Interviewer: The target is the bacterial hydrogenase maturation factor HypA: MHEASITESLLSLALEKATEAQAKKIISINLVVGELSGVVGDCVQFYFDAISRGTIADGAKLCFETKPTQIRCRKCQSVFTPADHEWSCPQCHETSVEIVTGRECYMESIEVE

The starting antibody Fv is: VH: QVQLQESGPGLVKPSETLSLTCTVSGFSVSEYDWHWVRQAPGKGLEWLGVIYQNGSTDYNTPFTSRLTISVDTSKNQFSLKLSSVTAADTAVYYCARGSYGFFDHWGQGTLVTVSS VL: EIVLTQSPDFQSVTPKEKVTITCRASQSIFSLLHWYQQKPDQSPKLLIKHASTLLSGIPSRFSGSGSGTDFTLTINSLEAEDAATYYCQQSSSRTLTFGQGTKLEIK

Designer: Every structure and change in binding described here is predicted, not measured.

Interviewer: Numbering each chain sequentially, is light S31P a gain-of-affinity swap?

Designer: No, predicted affinity is about unchanged. In CDR-L1, proline keeps serine's packing against target M1 and Y47 but gives up the hydrogen bonds to Y47. Contacts with target L11, S12 and F46 also go, so the contacts alone don't explain the tolerance. The parent sequence stays.

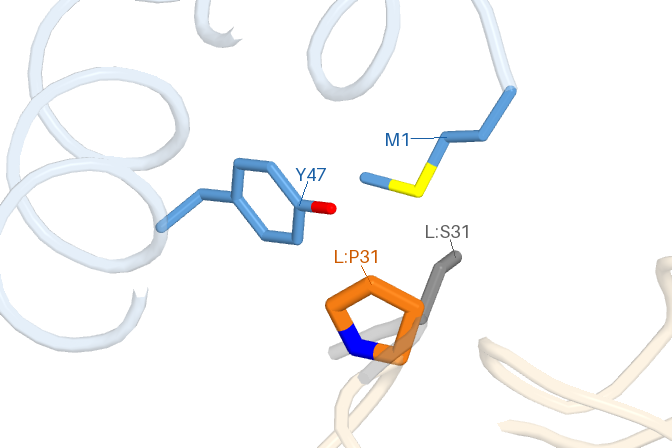
Light S31P beside target M1 and Y47, with the old side chain gray, the new one orange and target residues blue. Each close-up shows one of several predicted models, with close polar atoms joined by dashes; the description keeps to bonds found in a majority of the models.

Interviewer: Light L32R with light S91N: good idea or bad idea for binding?

Designer: Neither, really. Modelled binding holds steady, though in a different pose. Light L32 lies against target F46, Y47 and A50, whereas arginine forms a salt bridge with target D42. Light 91 trades a backbone hydrogen bond to target R53 for packing on F46. Neither swap is kept.

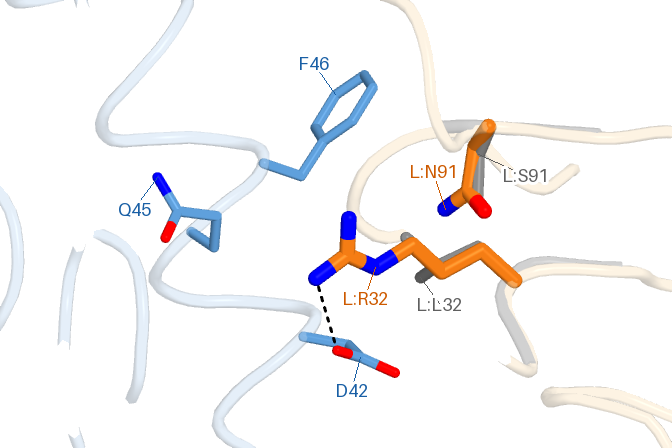
Light L32R and S91N near target D42, Q45 and F46, with the old binder laid onto the new pose.

Interviewer: Would heavy F102R with light S93T strengthen the grip?

Designer: No, the predicted grip weakens sharply. In the parent sequence, heavy F102 grazes target E8, and the light S93 backbone hydrogen-bonds to target R53. This candidate can't be placed reliably, and neither swap can be blamed alone.

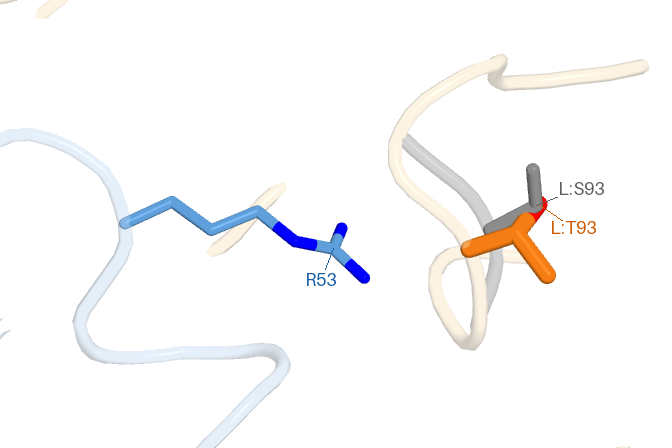
Light S93T beside target R53, laid onto the parent pose.

Interviewer: Can you tell me whether light F30G damages the interface?

Designer: Yes, binding likely suffers badly. This CDR-L1 ring rests on target C43, F46 and Y47, and with glycine no dependable pose emerges. This parent sequence seems to rely on that hydrophobic cover.

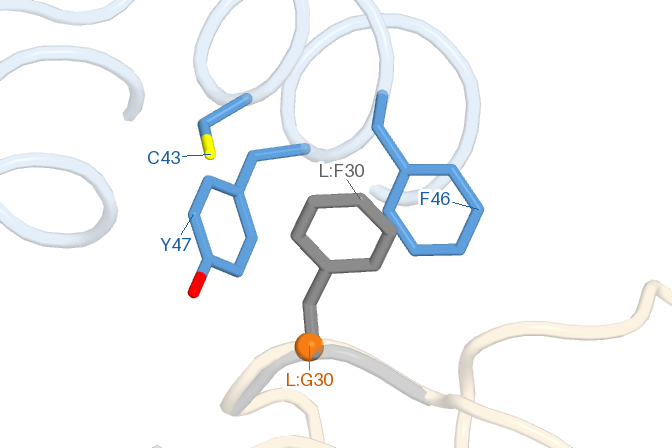
Light F30G with target C43, F46 and Y47, laid onto the parent pose.

Interviewer: Is heavy Y52E with heavy Y100V likely to strengthen binding?

Designer: No, it is predicted to weaken it greatly, leaving the pose uncertain. Heavy Y52 in CDR-H2 leans on target loop residues R53 and G54. Heavy Y100 in CDR-H3 meets target E8, L11 and I51 and hydrogen-bonds to S12. Losing both rings plausibly removes much packing, but their effects aren't separated.

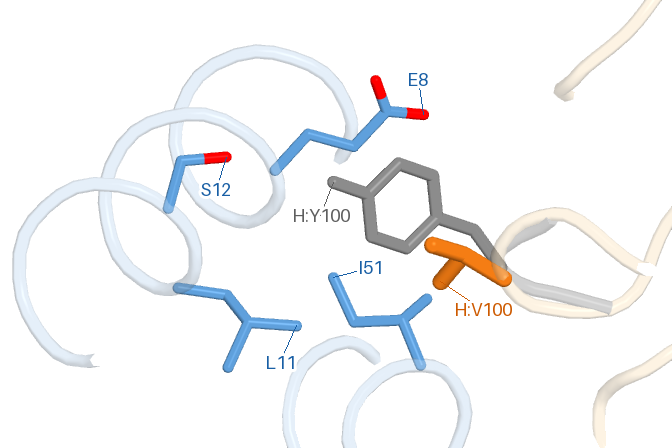
Heavy Y100V with target E8, L11, S12 and I51, laid onto the parent pose.

Interviewer: Is heavy Y52D alone a gain-of-affinity swap?

Designer: No, computed affinity falls steeply, with no trustworthy pose. A short, charged aspartate probably can't replace the ring's surface against target R53 and G54, even with that arginine's positive charge nearby.

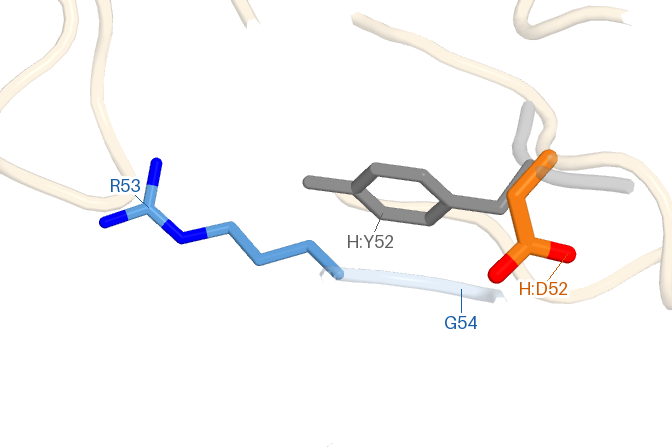
Heavy Y52D with target R53 and G54, laid onto the parent pose.

Interviewer: Light R94T: good idea or bad?

Designer: Predicted binding drops a long way, so the parent sequence is still the starting one. This CDR-L3 arginine lies against target R53 despite their like charges, and forms a salt bridge with target D58. Threonine presumably lacks the reach and charge for that role, though there is no reliable pose to check.

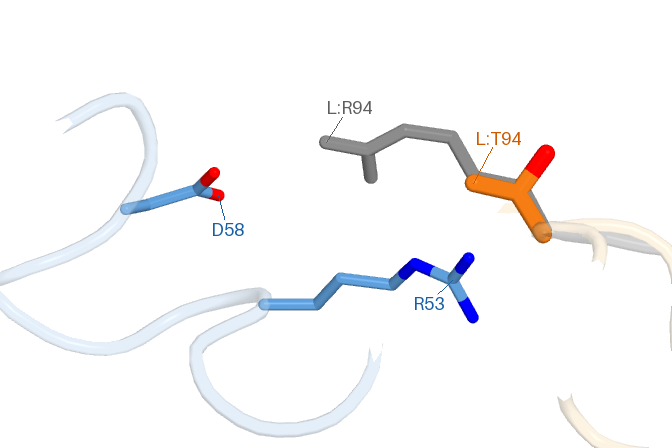
Light R94T with target R53 and D58, laid onto the parent pose.

Interviewer: Would heavy F102Y with light S92L tighten the grip?

Designer: Yes, modelled binding strengthens, and both swaps enter the parent sequence. Where phenylalanine only brushes target E8, tyrosine, with its added hydroxyl, packs against it and makes a hydrogen bond. Light L92 keeps serine's backbone bond to target R53 and its contact with F46, which may prefer a greasier neighbour. Light T53 gains a hydrogen bond to target S5, while heavy Y100 loses target S12, light S31 loses M1 and light L32 loses F46. The credit belongs to the pair.

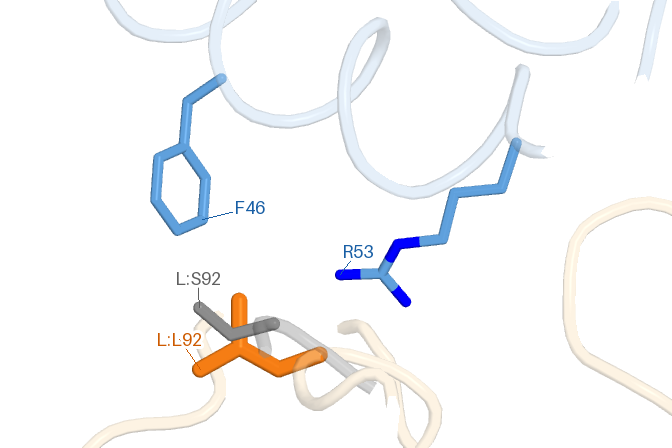
Light S92L beside target F46 and R53.

Interviewer: Does heavy W34N with light F30G damage the interface?

Designer: No, it is predicted to benefit binding, and both are carried forward. Heavy 34 in CDR-H1 has no lasting target contact either way, and light G30 only skims target F46 and Y47, where the ring packed. Light H50 gains packing on target E8, while light S91 loses its bond to R53. These contacts don't explain the gain. Since light F30G alone fares so poorly in the starting sequence, its effect apparently depends on the other swaps present.

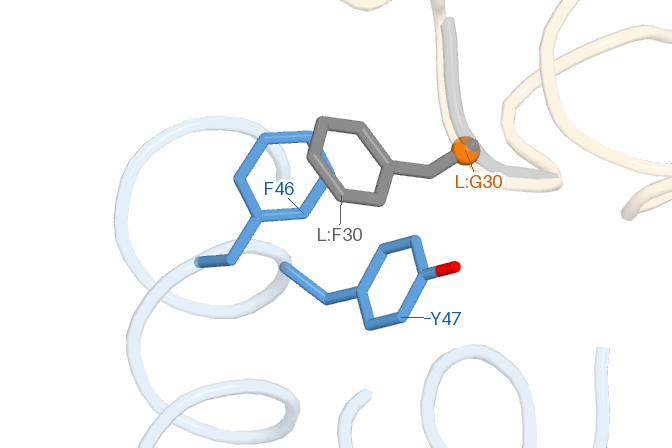
Light F30G beside target F46 and Y47.

Interviewer: Is heavy Y52H with heavy Q53T likely to strengthen binding?

Designer: No, expected binding is far weaker, without a convincing pose. Heavy Y52 covers target R53 and G54, and heavy Q53 touches T55. Smaller side chains may loosen that hold on the loop, but either swap could be responsible.

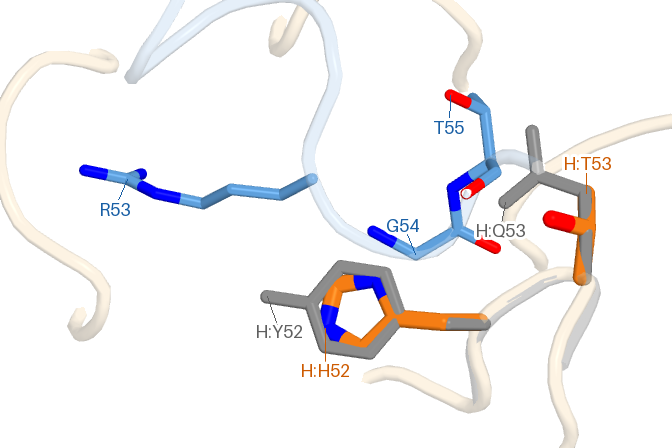
Heavy Y52H and Q53T with target R53, G54 and T55, laid onto the parent pose.

Interviewer: Is light L92F a gain-of-affinity swap?

Designer: No, it reduces predicted affinity. Leucine's packing on target F46 and its backbone bond to R53 both vanish, and phenylalanine finds no stable contact. The rigid ring may fit this spot less well.

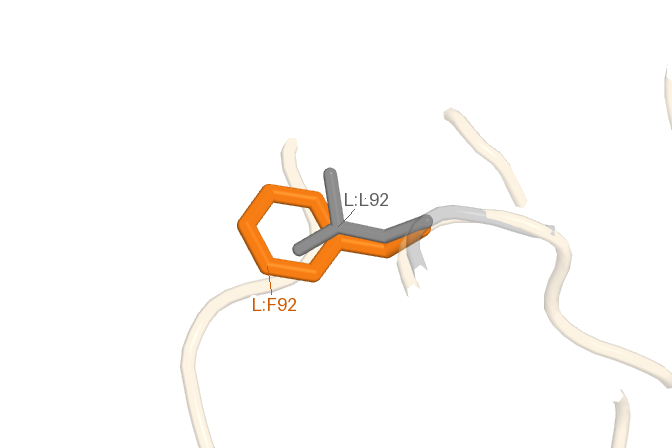
Light L92F, with the old binder laid onto the new pose and no target residue close enough to draw.

Interviewer: Light S31E: good idea or bad for binding?

Designer: Good idea, computed affinity rises, and it joins the parent sequence. Serine here offers only a backbone hydrogen bond to target Y47. Glutamate keeps that, packs against target H2, A4 and Y47, and hydrogen-bonds to the backbone of E3 and A4. Those two begin a helix, where exposed amide groups welcome a negative charge. That probably outweighs repulsion from the target's E3 side chain.

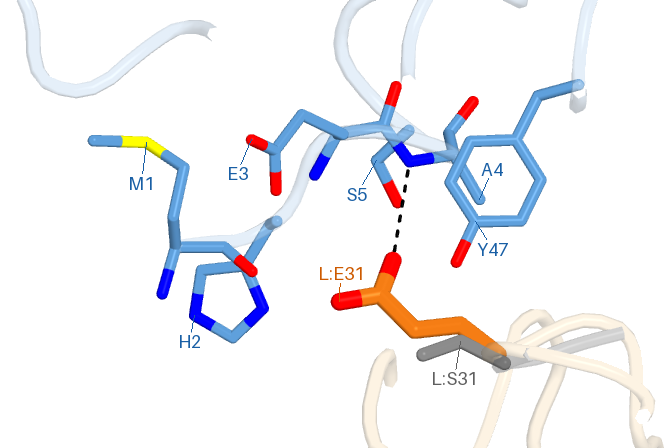
Light S31E among target M1, H2, E3, A4, S5 and Y47.

Interviewer: Would heavy Y52L strengthen the grip?

Designer: No, predicted binding stays roughly where it was, so tyrosine remains. Leucine holds target G54 but lets go of R53. Light H50 exchanges its hydrogen bond to target S5 for packing and stops packing on E8. Compared with aspartate, this suggests that hydrophobic bulk is enough at heavy 52.

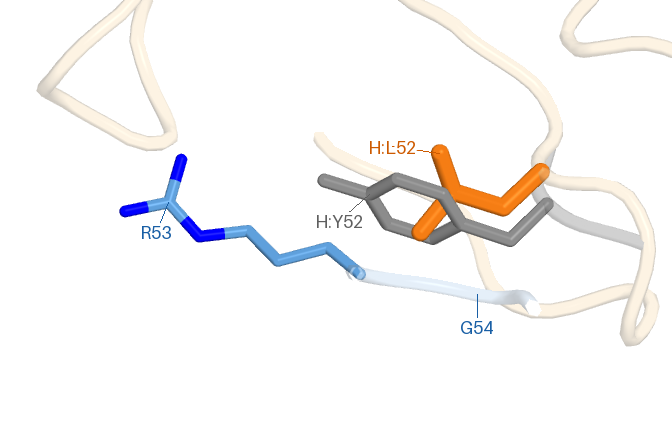
Heavy Y52L beside target R53 and G54.

Interviewer: Can you tell me whether heavy Y100W with light L92Y damages the interface?

Designer: Yes, binding is predicted to suffer. Tryptophan retains target E8, L11 and I51 and adds L15. Light Y92 preserves leucine's contacts with target F46 and R53, and light L32 gains I51. The contacts don't account for the decline, and neither swap is isolated or kept.

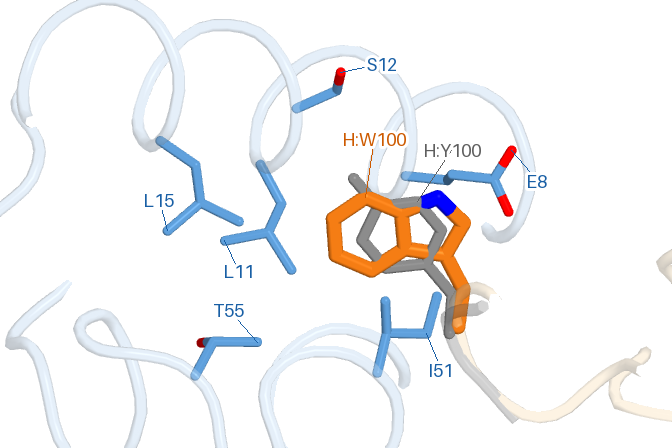
Heavy Y100W among target E8, L11, S12, L15, I51 and T55.

Interviewer: Is heavy D33Y with heavy Q53I likely to strengthen binding?

Designer: No, the prediction is weaker binding. Heavy D33 in CDR-H1 hardly reaches target R53, while tyrosine hydrogen-bonds to the backbone of target I51 and R53 and meets T55. Isoleucine, however, replaces glutamine's packing on target T55 with glancing contact at G54 and T55. That loss may outweigh the new bonds, but the pairing leaves the cause open.

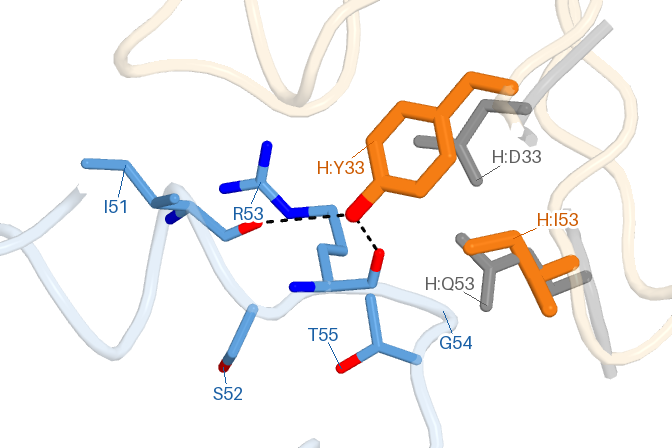
Heavy D33Y and Q53I beside target I51, S52, R53, G54 and T55.

Interviewer: Which candidate ranks highest overall?

Designer: The one carrying heavy W34N and F102Y with light F30G, S31E and S92L. Its predicted binding is far better than the start's, and its interface is modelled with confidence.

Its sequence is: VH: QVQLQESGPGLVKPSETLSLTCTVSGFSVSEYDNHWVRQAPGKGLEWLGVIYQNGSTDYNTPFTSRLTISVDTSKNQFSLKLSSVTAADTAVYYCARGSYGYFDHWGQGTLVTVSS VL: EIVLTQSPDFQSVTPKEKVTITCRASQSIGELLHWYQQKPDQSPKLLIKHASTLLSGIPSRFSGSGSGTDFTLTINSLEAEDAATYYCQQSLSRTLTFGQGTKLEIK

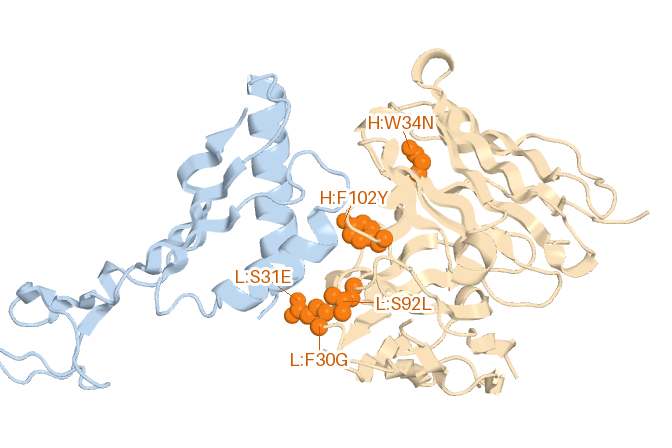
The whole final complex, with the target pale blue, the binder pale orange and side chains that differ from the start as orange spheres.

Interviewer: What does this target want from a binder?

Designer: The predictions favor polar partners along its first helix: glutamate at light 31 to cap the helix start, light T53 at target S5, and heavy Y102, light K49 and light H50 around target E8. They favor hydrophobic packing nearby, with heavy Y100 on target L11 and I51, light L32 on Y47 and light L92 on F46.

The target's R53 to T55 loop is held by tyrosine or leucine at heavy 52, glutamine at heavy 53 and arginine at light 94, with backbone bonds from heavy N54 and light L92 and S93.

The predictions argue against aspartate at heavy 52, threonine at light 94 and phenylalanine at light 92. Replacing heavy Y100 also looks risky, though that rests on paired swaps, and glycine at light 30 fares well only alongside other changes.